# A minibinder for a DUF4440 domain-containing protein from Pseudomonadota

Target sequence: MEDSRVWAFEESLWTADADHYREAIDAECLMVVPTAPYVLGGAEAIDAVIHTPRWTKVEMSDRRVTRPQEGLIVVAYHVTASRADAGEYTAWCTSTYRRVEHEVWTVVQHQQTPPIALGE

Starting binder: SRLLRGFLDVQEKFEKAIAAGEISAATAFDASQKILSYVQSFKKYSEEELKEAFKSIEEEYAEHFKDKEAFKKALSDLLEEVIKAR

Nobody measured binding here; every structure and outcome was a computed prediction.

## Round 1: S37V/Y38W

We begin on the binder's second helix, where S37V/Y38W was predicted to make it stick less well than the starting design. Serine had hydrogen-bonded to the backbone of target G87, and valine, with no hydroxyl, merely leaned against that loop. The binder's tyrosine had rested on target A86 and G87, while tryptophan found no lasting contact. Either loss could have mattered.

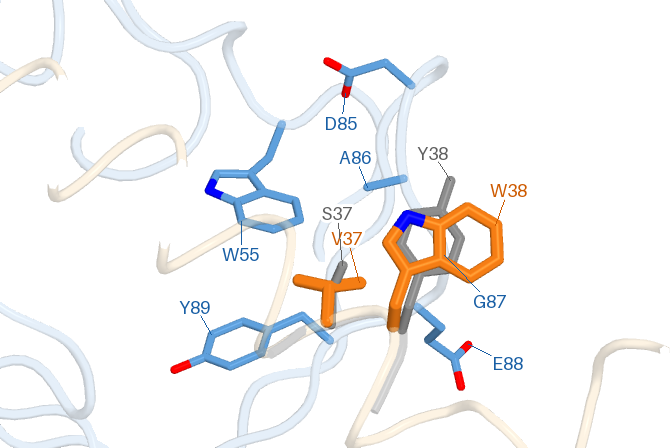
S37V/Y38W near target A86, G87 and Y89, with old side chains gray, new ones orange and target residues blue. The close-ups each come from a single predicted structure, whose polar contacts are dashed; the text goes by what most predictions agree on, which may be fewer bonds.

## Round 2: L3G/F42Y

With L3G/F42Y, the binder was expected to bind about as tightly as before. Binder position 3 had no stable contact either way. Tyrosine gave up the phenylalanine's contact with target G119, while binder L36 and Q40 reached target residues 114 to 116, perhaps in compensation. The starting sequence remained our working design.

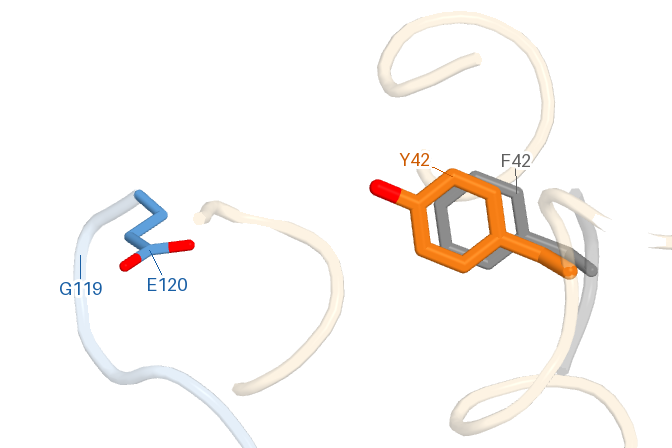
F42Y beside target G119 and E120.

## Round 3: S32G/Y38F

Next came S32G/Y38F, and the computed verdict was stabilizing for binding. Glycine only grazed target T35, where serine had nestled. Phenylalanine kept the ring against target A86 and G87, so the hydroxyl seemed dispensable. Binder F29 also reached target L40, a hydrophobic pairing that may have helped. Neither replacement could claim the credit alone, and both entered the working design.

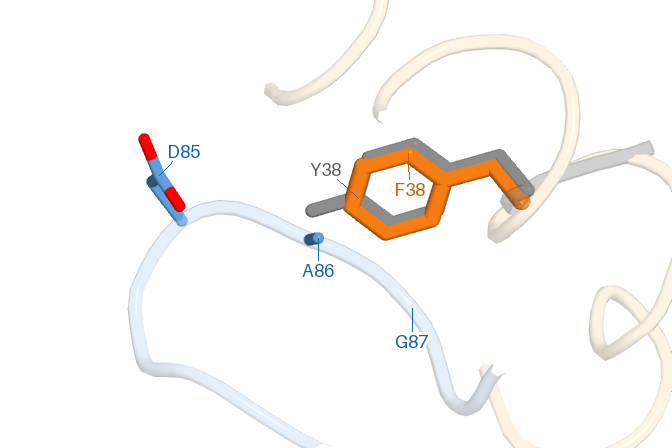
Y38F beside target D85, A86 and G87.

## Round 4: L36Q/S41N

Bearing L36Q/S41N, the binder held the target less strongly in the prediction. Leucine had lain against target P34, T35 and Y89; glutamine kept Y89 but traded the other two for P114. Asparagine preserved serine's hydrogen bond to the backbone of target E88, without the snug fit. A polar amide plausibly suited the leucine's largely nonpolar site poorly. We kept neither.

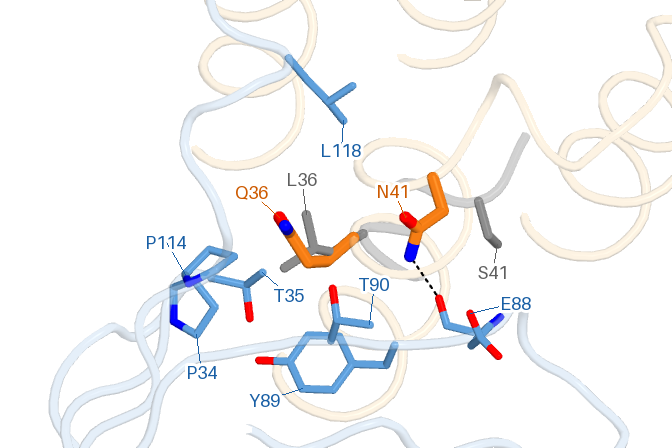
L36Q/S41N among target P34, T35, E88, Y89 and P114.

## Round 5: E15Q/K34R

The binder carrying E15Q/K34R was predicted to stick better than the working design. On the first helix, glutamine stayed against target Y38 but lost glutamate's hydrogen bond. Arginine kept lysine's salt bridge to target D85 and added a bond to its backbone, despite the positive target R83 nearby. Arginine's extra hydrogen-bond donors may have outweighed that repulsion. We carried both replacements forward.

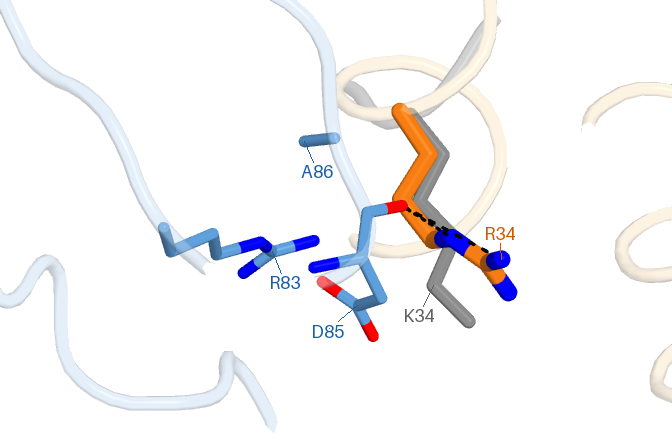
K34R near target R83, D85 and A86.

## Round 6: I18L/S37K

With I18L/S37K, the binder was expected to bind far less tightly. Isoleucine had sat against target A36 and P37, and serine had bonded to the backbone of target G87. The variant could not be placed reliably on the target, so there were no new contacts to inspect. A long lysine might have crowded the serine's site, but that was only a guess. Both were dropped.

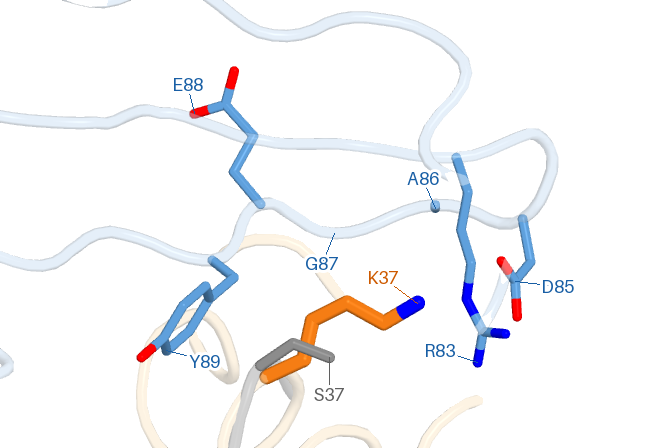
S37K with the target loop around G87.

## Round 7: A26Y/A28K/Q33R/R34K

For A26Y/A28K/Q33R/R34K, the computed verdict was strongly destabilizing. Tyrosine added target H51 to alanine's contacts with D47 and A48, K28 settled against target A36, and R33 reached target W55 and Y89 while still bonding to Q112. Returning to lysine at binder position 34 cost the backbone bond to target D85. With so much gained, the contacts did not explain so large a fall. The working design stood.

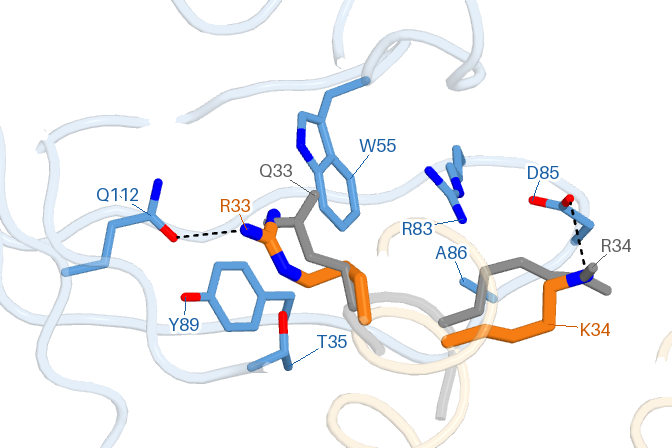
Q33R/R34K near target W55, D85, Y89 and Q112.

## Round 8: A25K/D30Y

Bearing A25K/D30Y, the binder had roughly unchanged predicted strength. Lysine kept alanine's contact with target P37 and formed a salt bridge to target E44. Tyrosine surrendered aspartate's salt bridge to target R83, but spread across T52, P53 and R83 and hydrogen-bonded to D85. Gains and losses may have cancelled, and neither replacement was adopted here.

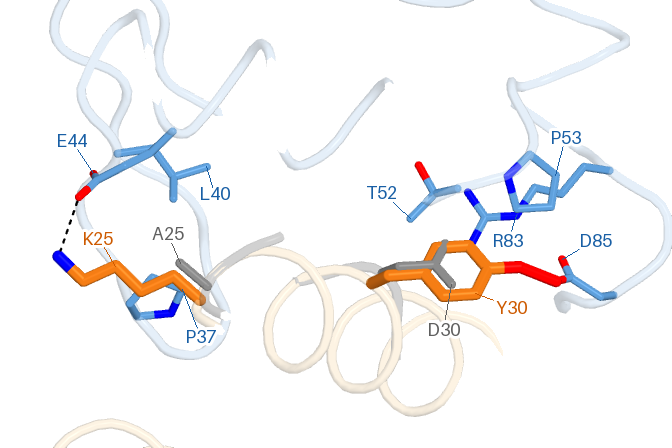
A25K/D30Y near target P37, E44, P53, R83 and D85.

## Round 9: A26D/F29W/R34H/Q40M

The binder with A26D/F29W/R34H/Q40M was predicted to stick far worse than the working design. Aspartate lost alanine's contact with target D47, possibly through charge repulsion. Histidine gave up the salt bridge to target D85, and methionine could not make glutamine's bond to the backbone of target T90. Tryptophan added target A48 and V49 to its neighbours, but any benefit was apparently swamped. All four were discarded.

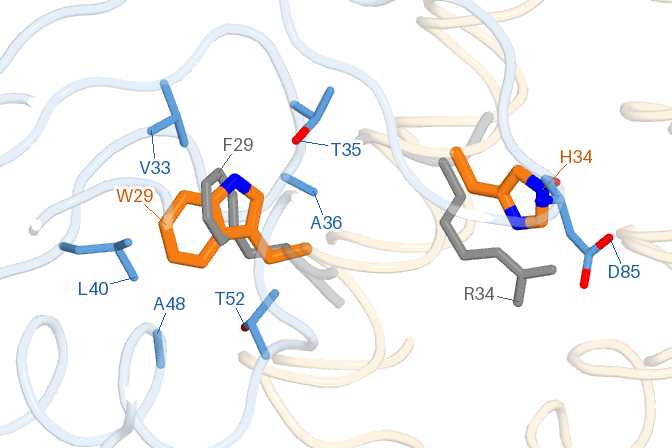
F29W/R34H near target V33, L40, A48 and D85.

## Round 10: A25K/F29L

With A25K/F29L, we could expect binding just about as tight. Lysine again paired with target E44. Leucine kept phenylalanine's contact with target V33 and exchanged L40 for P37, suggesting that this hydrophobic patch did not require an aromatic ring. The working design stayed as it was.

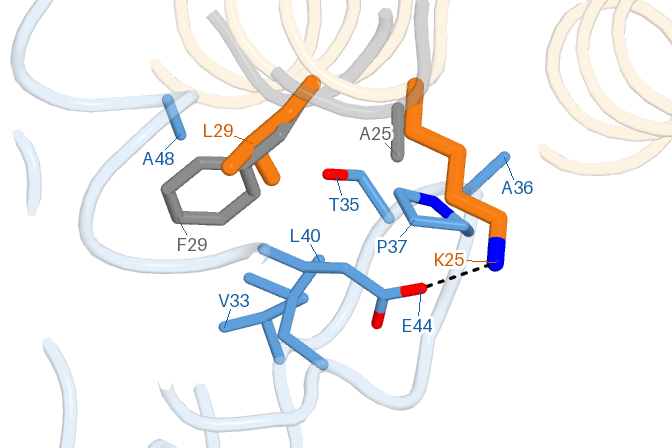
A25K/F29L near target V33, P37, L40 and E44.

## Round 11: A19D/F29L/D30Y/F42R

The computed verdict on A19D/F29L/D30Y/F42R was stabilizing. Leucine again met target V33 and P37, and tyrosine replaced the R83 salt bridge with broad contact over target T52, P53, R83 and D85, bonding to the last. Binder position 19 stayed clear of the target, while R42 brushed target G119 and E120. Binder Q40 gained a further bond to target T90.

Now, F29L and D30Y had each been neutral alongside A25K, so the gain may have needed the two together, or the peripheral changes. All four joined the working design.

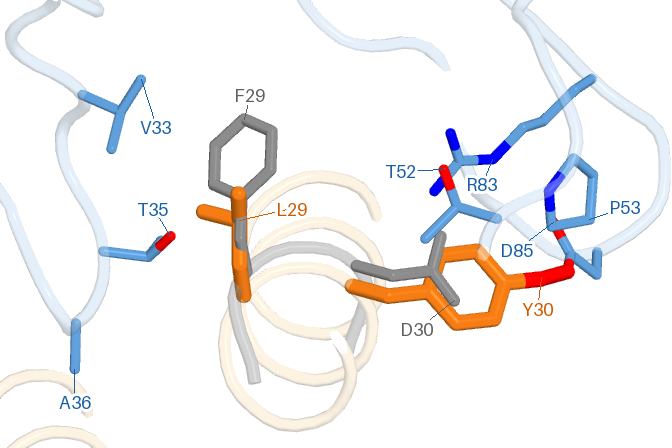
F29L/D30Y near target V33, T52, P53, R83 and D85.

## Round 12: A25K/K43R

Bearing A25K/K43R, the binder showed essentially unchanged strength in the model. K25 once more bridged to target E44. At binder position 43, where lysine had skimmed target G119, arginine bonded to the backbones of G119 and E120. Such bonds at the rim may do little more than replace bonds to water. We kept neither.

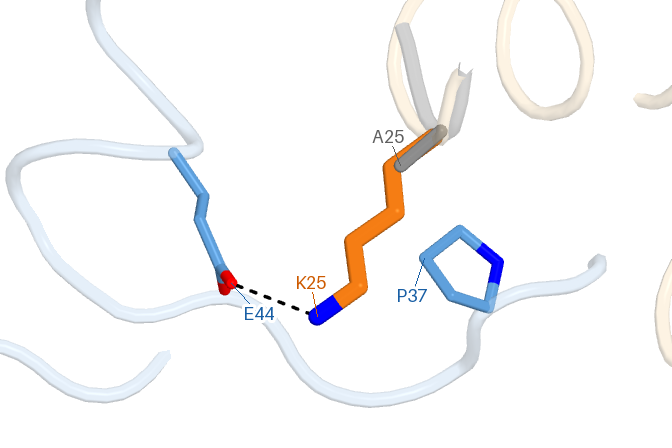
A25K beside target P37 and E44.

## Round 13: S1R/A28M/L36I/F38H

The binder bearing S1R/A28M/L36I/F38H was predicted to stick much worse. Binder positions 1 and 28 had little or no contact before or after, and isoleucine retained leucine's partners while adding target P114. Histidine, however, kept only A86 of phenylalanine's two target partners, and binder S37 lost its backbone bond to target G87. A loosened grip on that loop was one plausible cause. The set was dropped.

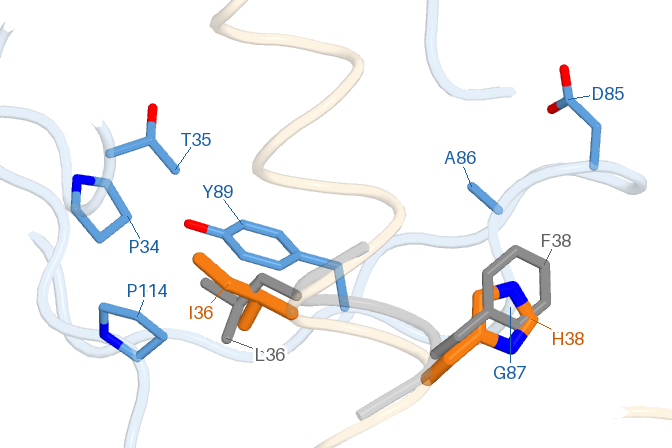
L36I/F38H near target P34, T35, A86, G87 and Y89.

## Round 14: K43R/E63P

With K43R/E63P, the binder was expected to hold about as tightly. Arginine went beyond lysine's glancing contact, forming a salt bridge and a backbone bond with target E120, again without evident reward. Binder position 63 lay away from the target on the third helix, where proline risks a kink. Neither was retained.

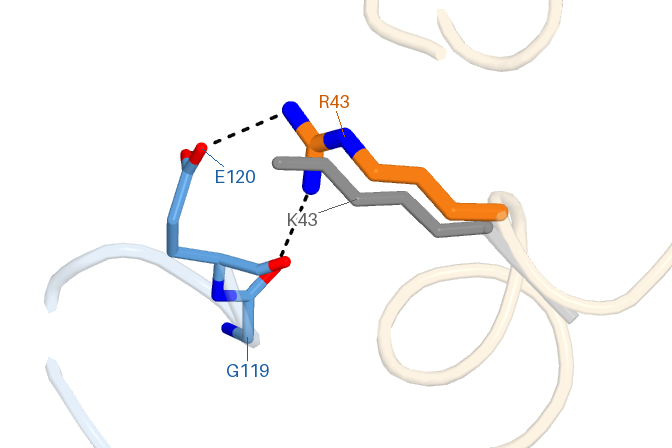
K43R beside target G119 and E120.

## Round 15: L3M/L29E

For L3M/L29E, the computed verdict was roughly neutral. Binder position 3 only brushed the target's tail with either residue. Glutamate lost leucine's contact with target V33, but stayed against P37 and hydrogen-bonded to T35, which may have paid for bringing in a charge. The working design was unchanged.

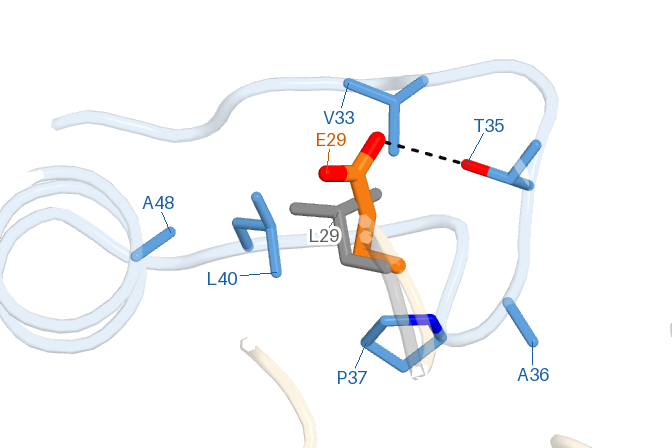
L29E near target V33, T35 and P37.

## Round 16: Q15A/Y30E/S37H/F38N

Bearing Q15A/Y30E/S37H/F38N, the binder had far weaker predicted binding. Alanine nearly let go of target A36. Glutamate lost tyrosine's broad contact and put a negative charge beside target D85. Histidine traded serine's backbone bond to target G87 for one to E88, and asparagine abandoned phenylalanine's place on target A86 and G87. Several of these losses probably added up, and none of the replacements was kept.

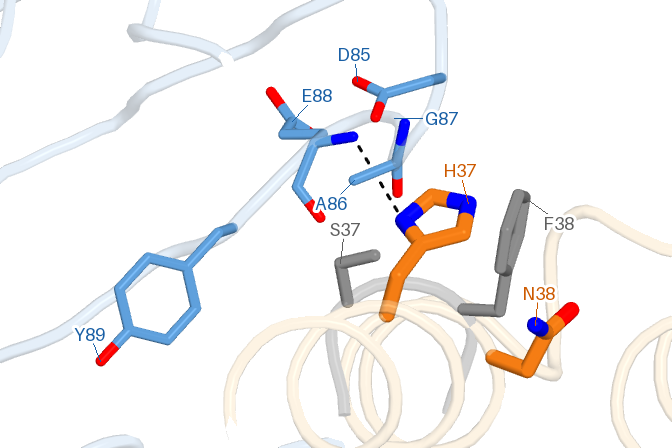
S37H/F38N along target residues D85 to Y89.

## What this target wants

The best design was the one from round 11, carrying E15Q/A19D/F29L/D30Y/S32G/K34R/Y38F/F42R. It had a confidently modelled interface and was predicted to bind far better than the start.

Final binder: SRLLRGFLDVQEKFQKAIDAGEISAATALYAGQRILSFVQSRKKYSEEELKEAFKSIEEEYAEHFKDKEAFKKALSDLLEEVIKAR

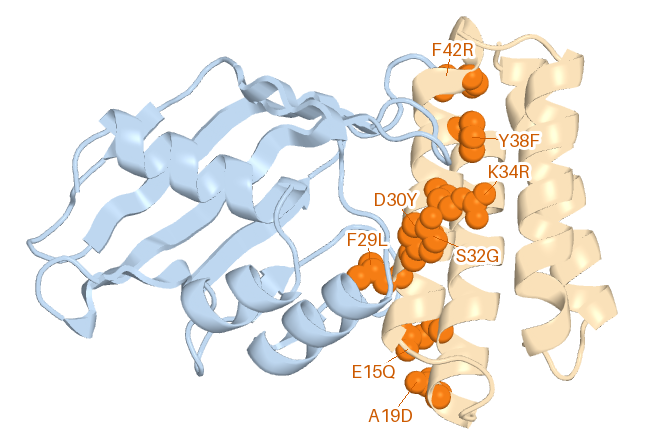
The whole final complex, with the target pale blue, the binder pale orange and side chains that differ from the start as orange spheres.

So what did the predictions favor? Above all, a second helix fitted closely to the target stretch from D85 to T90. Binder R34, S37, Q40 and S41 supplied hydrogen bonds to its backbone, F38 laid a nonpolar ring over target A86 and G87, and K44 paired with target E88. Binder Y30 covered target P53 and R83 and bonded to D85.

Around the target's V33 to P37, the predictions favored mostly hydrophobic partners, namely binder I18, L29 and L36, with Q11 bonding to the backbone of target A36. Binder position 29 was forgiving, accepting an aromatic, an aliphatic and even an acidic side chain.

The changes to avoid, bearing in mind that each was tested in company, were larger residues in place of binder S37 or A26, tryptophan or small polar substitutes for F38, and departures from L36 or R34. Extra charged contacts with target E44 or E120 brought no clear predicted gain, so the better bet was to preserve the close fit and backbone bonds around target G87.